Student: The target is an ester cyclase from Fulvivirga, possibly just one domain of it: MTYNRLEANKELVIRFNREFLEQGDFSMLDQVIDPDFINRTPFHGSCNAESLVMFNRWLHESFNNIRIEMKEIVSEDDLVASRKLVKGTHSGNIPGHQAGEEACFQVMDFIRIHKGKCLEYWSVDDFKYELQYS
The starting design is a 91-residue minibinder: MSKEEKKIRKLARSVVRDLVEIGAKVKSPKIRKIIADELEILAELLDEETKEKIKELIKLLLKGDPESKKKFIKKKKALDKYLDKVDKKEQ

Modelled complex:
Amino acid sequence: MTYNRLEANKELVIRFNREFLEQGDFSMLDQVIDPDFINRTPFHGSCNAESLVMFNRWLHESFNNIRIEMKEIVSEDDLVASRKLVKGTHSGNIPGHQAGEEACFQVMDFIRIHKGKCLEYWSVDDFKYELQYS
Amino acid sequence: MSKEEKKIRKLARSVVRDLVEIGAKVKSPKIRKIIADELEILAELLDEETKEKIKELIKLLLKGDPESKKKFIKKKKALDKYLDKVDKKEQ
Repeated sequence: MTYNRLEANKELVIRFNREFLEQGDFSMLDQVIDPDFINRTPFHGSCNAESLVMFNRWLHESFNNIRIEMKEIVSEDDLVASRKLVKGTHSGNIPGHQAGEEACFQVMDFIRIHKGKCLEYWSVDDFKYELQYS
Repeated sequence: MSKEEKKIRKLARSVVRDLVEIGAKVKSPKIRKIIADELEILAELLDEETKEKIKELIKLLLKGDPESKKKFIKKKKALDKYLDKVDKKEQ
């Protein structure tokens, strides 16, 4: 029976979203990311864990009051799939958007878990930088 | 097509391959729906022929019955072969 493993995998992803992405806590990353981690949707040319650091730095520089609403999270075998809304207010760093303007975009992630840590990562969103900065 | 557009399309094709491979193996209808929504987004970045092939796969993925799964696997293989040609041509 793999029920406890499936729930643990979902909890890892929830923790990643709340602590790393929403709260901007970079110190927990090595607890949730496998040493052999690969980002299959690179950010600024990076496909290792540094891609997550660069994305999260960009996220918190571009938006204030980041709030992540987890709409759906499902695990099967070693895979966790999620659908979430990323909400915040523009800081003014993105052309075409004024400081204080509300933002809300949908992000869908697939994360493969290996021995309790994230090993493979795919992230597709409906905002701006989907695949444009790879 | 610009050099930047070629890079975006190449990456999108790579992600499509990965998601379709995952879709061929997962059982959960909820996961299949999430894959389908991601594929819809990615398909809009690609050429019309690739987009139409992806849309056909999405329909089969969402149905999920045994017959649709068999068709999905066949069309996944055909898409892979087609994308191999596209990737080679755009090198």
Where do they meet?

Tutor: Two binder helices and their connecting loop lie against target strands carrying Val74, Ala81, Met108, Phe110, Trp122 and Val124. This largely hydrophobic patch is bordered by the target's Glu76, Arg83 and a loop containing Thr41 and Pro42. All structures here, and every gain, loss or tie, are computed rather than measured.

Student: Each trial is compared with the best design so far, the baseline. What does E38W do? The binder's Glu38, in helix 2, rests against the target's Met108, Phe110 and Val124.

Tutor: It scores below the baseline. Tryptophan keeps those neighbors and adds the target's Asp109, Trp122 and Ser123, but binder Ile34 loses Met108 and binder Asp37 loses its salt bridge to Arg83. The large ring probably makes room at the expense of nearby contacts.

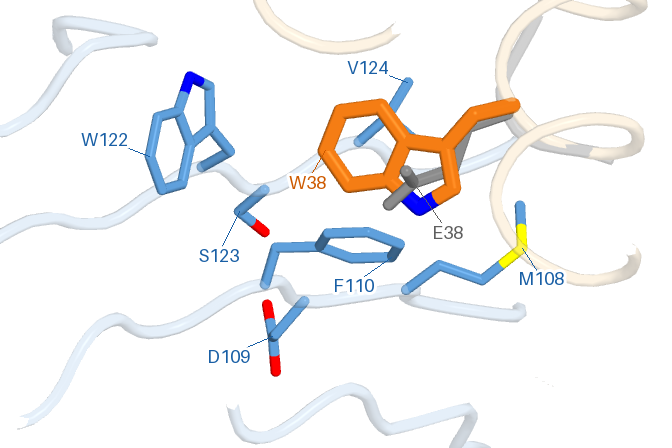
E38W beside target Met108, Phe110, Trp122 and Val124, with the old side chain gray, the new one orange and target residues blue. These views use one predicted model apiece and draw its polar contacts as dashes; the description keeps to bonds found in a majority of the models.

Student: And I31Y? Ile31, early in binder helix 2, touches the target's Val74, Ala81 and Phe110.

Tutor: The modelled interface deteriorates sharply, and the binder can no longer be placed reliably. A space suited to isoleucine may be too tight for a rigid ring with a polar tip.

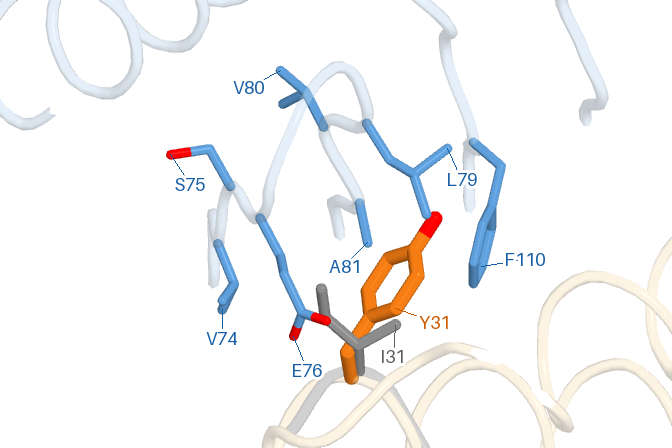
I31Y, laid onto the earlier design's pose, near target Val74, Ala81 and Phe110.

Student: What about I8L, in binder helix 1, where isoleucine contacts the target's Gln132?

Tutor: It is predicted to be harmless but no help, so Ile8 stays. Leucine meets the target's Glu130 instead, apparently trading one peripheral contact for a comparable one.

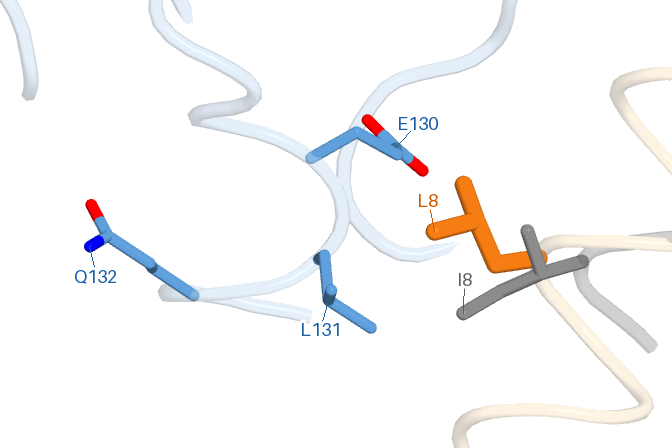
I8L with target Glu130, Leu131 and Gln132.

Student: How does E38R fare, reversing the charge of the binder glutamate over the target's Met108, Phe110 and Val124?

Tutor: It is far inferior by the score, with no dependable binding arrangement. Arginine is long and its charge is costly to bury, so it probably fits poorly against these hydrophobic residues.

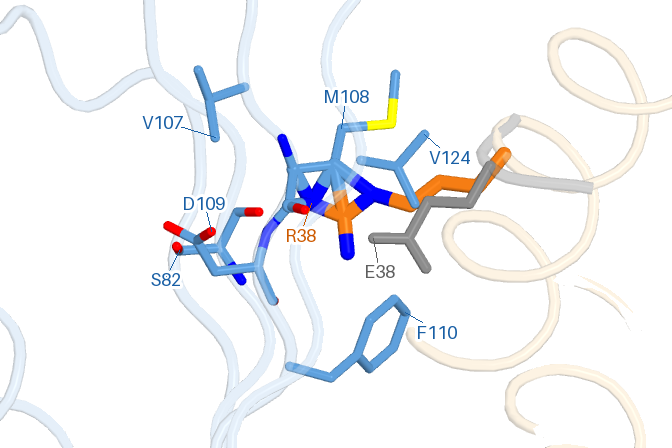
E38R near target Met108, Phe110 and Val124.

Student: Leu19, in binder helix 1, leans on the target's Phe110. What happens with L19G?

Tutor: The design scores far below the baseline, and its position on the target becomes uncertain. Glycine removes the side chain covering the aromatic ring and also tends to loosen helices. Either could be responsible.

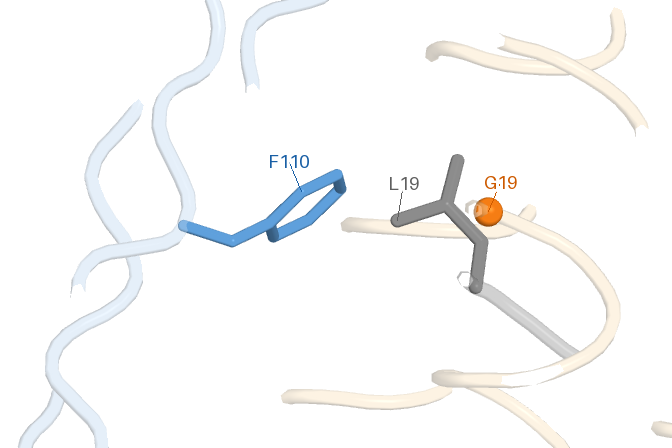
L19G and target Phe110.

Student: Take I22H+I34G. In the binder, Ile22 of helix 1 touches target Trp122, and Ile34 of helix 2 touches target Ala81, Met108 and Phe110.

Tutor: The pair is predicted to be very harmful, leaving no trustworthy placement. One hydrophobic contact presumably turns more polar while another disappears, but the two effects cannot be separated.

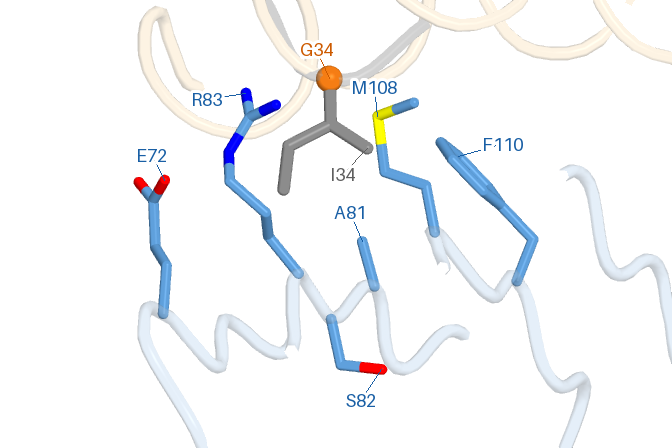
I34G, laid onto the earlier design's pose, near target Ala81, Met108 and Phe110.

Student: What of L42V? This leucine in binder helix 2 only grazes the target's Val124 and Leu131.

Tutor: The modelled interface deteriorates severely, with no reliable docked position. Such light contacts don't explain that. Valine is shorter and less comfortable in a helix, so it might disturb the binder's own packing.

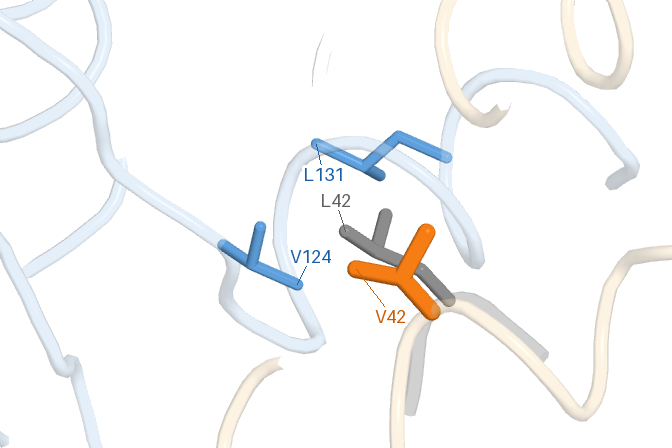
L42V with target Val124 and Leu131.

Student: And E21G? Glu21, in binder helix 1, has no lasting contact with the target.

Tutor: It scores above the baseline and is carried forward. Glycine makes no lasting contact either, so the interface offers no direct explanation. Removing a charge or letting the helix adjust might contribute.

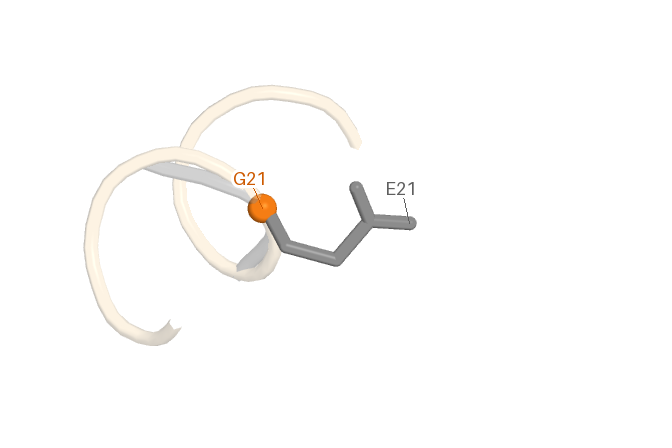
E21G, with no target residue close enough to be drawn.

Student: In this new baseline, the binder's Ile8 has no consistent target partner. What does I8Y do?

Tutor: The modelled interface improves, and Tyr8 joins Gly21 in the baseline. It lies against the target's Tyr133. Since leucine made no difference earlier, the longer reach or broad face of the aromatic ring is a plausible reason.

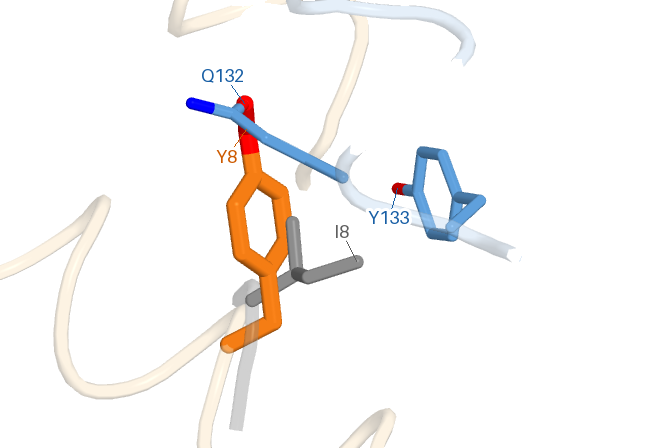
I8Y beside target Gln132 and Tyr133.

Student: How about E5A+I41V? Glu5, in binder helix 1, makes no regular target contact, while Ile41, in helix 2, sits against target Val124.

Tutor: Together they score far below the baseline. Ala5 just brushes the target's Tyr133, and Val41 still meets Val124. Looser packing from the shorter valine is conceivable, but the contacts say little and neither mutation is tested alone.

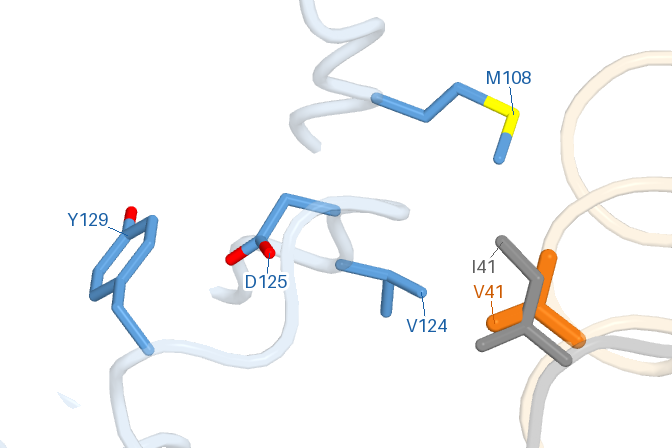
I41V near target Met108, Val124, Asp125 and Tyr129.

Student: What about E44N, at a position in binder helix 2 with no persistent target contact?

Tutor: It scores level with the baseline and is not kept. Asparagine finds no partner either, which may be why the swap is tolerated. Binder Leu19 loses its contact with target Phe110, without evident cost.

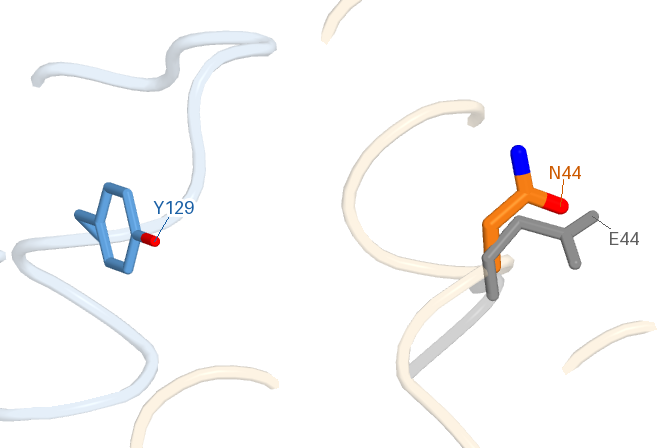
E44N and target Tyr129.

Student: The binder's Ile34 lies on the target's Ala81, Met108 and Phe110. What does I34F give?

Tutor: A design far inferior by the score. Phenylalanine keeps Ala81 but leaves Met108 and Phe110 for the target's Glu72, Ser82 and Arg83. Binder Ile31 also shifts, losing Ala81 and touching Glu76. The ring seems not to fit the hydrophobic spot and ends up in more polar surroundings.

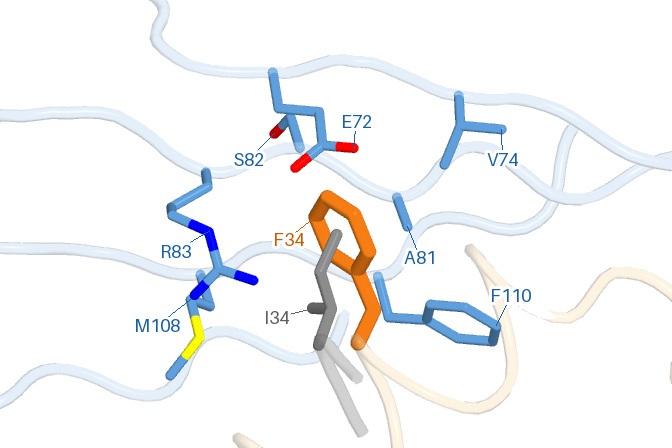
I34F among target Glu72, Ala81, Ser82, Arg83, Met108 and Phe110.

Student: And I34W, replacing that same isoleucine over target Ala81, Met108 and Phe110?

Tutor: It is predicted to be strongly harmful. Tryptophan spreads across the target's Glu72, Val74, Ala81, Ser82, Arg83 and Phe110, but misses Met108. In the binder, Lys30 gains a salt bridge to Glu72 and Ile31 reaches Leu79, yet Ile31 loses Phe110 and Asp37 loses its bridge to Arg83. As with phenylalanine, bulk probably disrupts the fit despite the extra neighbors.

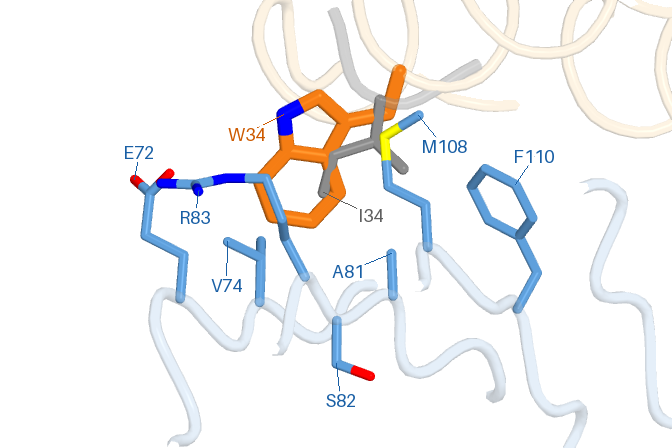
I34W with target Glu72, Val74, Ala81, Arg83 and Phe110.

Student: What does E38L do in place of the binder glutamate touching target Met108, Phe110 and Val124?

Tutor: It is predicted to be neutral, and the baseline stands. Leucine meets the same residues, and binder Tyr8 picks up target Phe43. With tryptophan and arginine both unfavorable, this suggests that size matters more here than hydrophobicity.

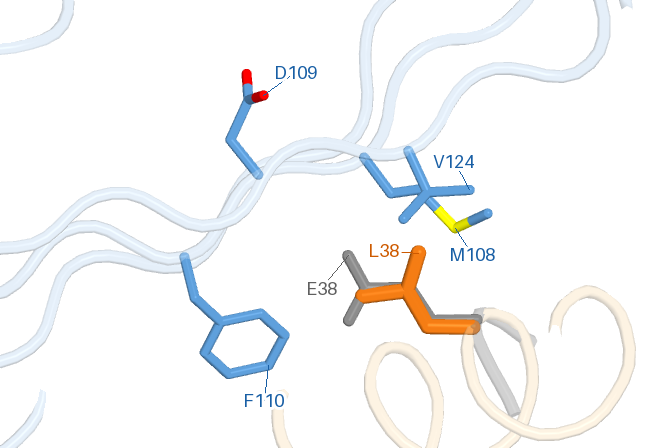
E38L against target Met108, Phe110 and Val124.

Student: Consider L11K+E38S. Leu11, in binder helix 1, contacts target Pro42, and Glu38 still faces target Met108, Phe110 and Val124.

Tutor: The pair is superior by the score, and both mutations enter the baseline. Lys11 hydrogen-bonds to the backbone of Pro42 and forms a salt bridge with target Glu130. Ser38 keeps the glutamate's neighbors. Binder Ile34 gains Ser82, and binder Ile41 gains Asp125 and Asp126, although Ile31 loses Phe110 and Asp37 loses both Arg83 and Met108. A smaller residue at 38 may let the helix settle differently, but this trial cannot divide the credit.

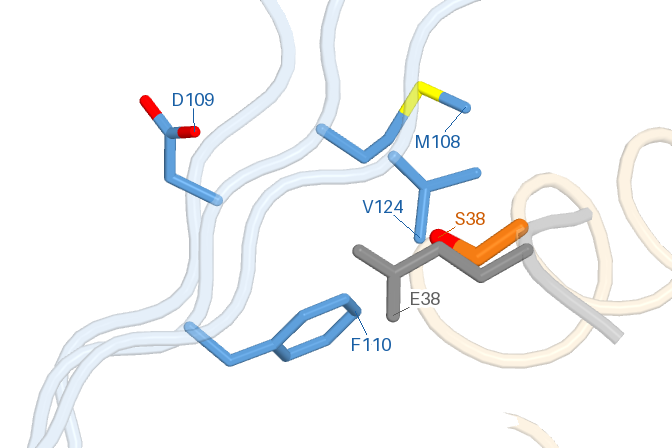
E38S next to target Met108, Phe110 and Val124.

Student: What about S28A? Ser28, in the binder's loop, makes a backbone hydrogen bond to target Glu76.

Tutor: The modelled interface is about as good as before, so serine stays. Alanine preserves the bond, which needs no hydroxyl and probably explains the tolerance. Binder Lys30 also comes to touch target Glu72.

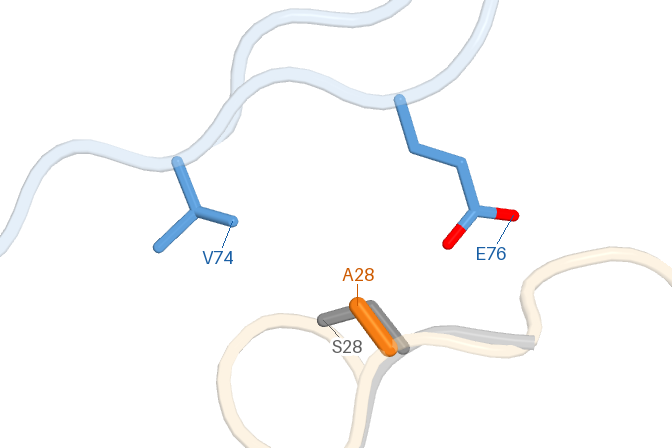
S28A with target Val74 and Glu76.

Student: And K30W? Lys30, near the start of binder helix 2, rests on target Val74.

Tutor: It scores much the same as the baseline and is not adopted. Tryptophan also rests on Val74. The position seems open enough to accept a large ring without rewarding it.

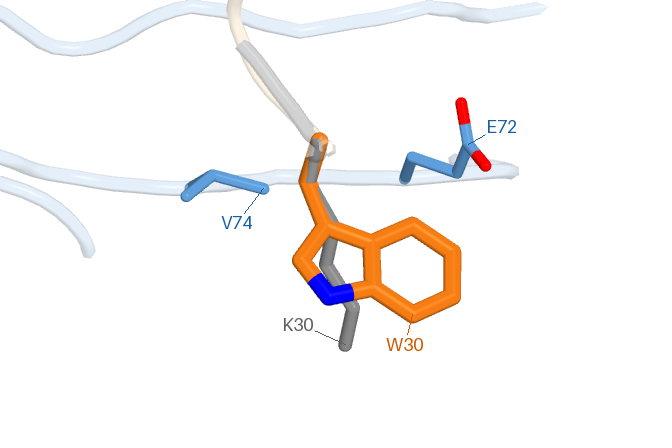
K30W near target Glu72 and Val74.

Student: What does K11E do? The binder's Lys11 has that hydrogen bond to target Pro42 and the salt bridge to Glu130.

Tutor: It is predicted to be harmless, with no gain, so lysine remains. Glutamate loses both bonds and only skims the target's Thr41 and Pro42. Binder Tyr8 loses its current contacts with Glu130 and Leu131, and binder Leu45 loses Lys128. The lysine's bonds therefore look dispensable, which hints that E38S drove the earlier gain, though serine is never tested with Leu11.

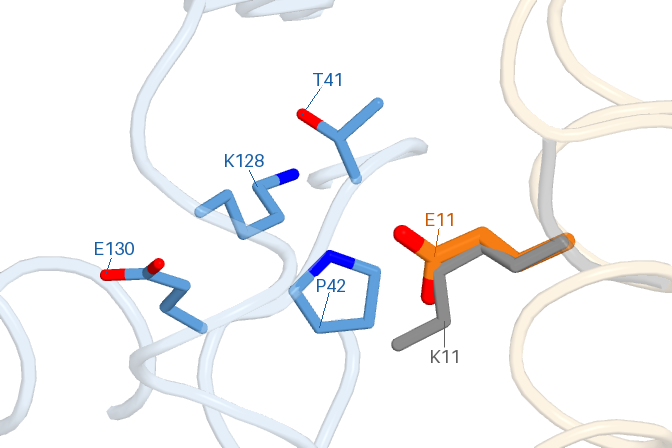
K11E with target Thr41, Pro42, Lys128 and Glu130.

Student: Which design comes out best overall?

Tutor: The one carrying I8Y+L11K+E21G+E38S, which scores far above the start and has a confidently predicted interface: MSKEEKKYRKKARSVVRDLVGIGAKVKSPKIRKIIADSLEILAELLDEETKEKIKELIKLLLKGDPESKKKFIKKKKALDKYLDKVDKKEQ

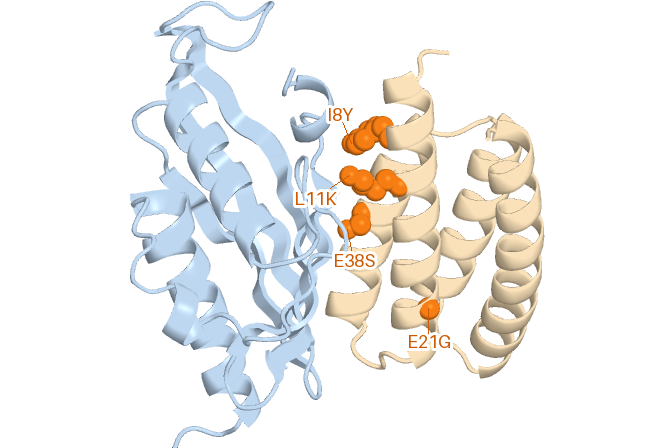
The whole final complex, with the target pale blue, the binder pale orange and side chains that differ from the start as orange spheres.

Student: So what does this target want from a binder?

Tutor: The predictions favor medium-sized aliphatic side chains over its hydrophobic strands. That means binder Leu19 and Ile35 on target Phe110, Ile31 on Val74, Leu79 and Ala81, and Ile34 on Ala81, Met108 and Phe110. Binder Ile22 covers Trp122, while Ile41 and Leu42 cover Val124. Of these, Ile35 is untested, and positions 22 and 41 change only in pairs. Position 38 suits a small or medium side chain, with serine in the best design.

Around that core, the models retain hydrogen bonds from binder Asp18 to target Trp122 and from the backbone of binder residues 27 and 28 to Glu76. They favor tyrosine at binder position 8 and, for unclear reasons, glycine at 21, while positions 11, 28, 30 and 44 tolerate the swaps tried. They disfavor aromatic rings at 31 and 34, tryptophan or arginine at 38, and shortening Leu19 or Leu42. Here, a close fit is predicted to count for more than extra bulk or an added salt bridge.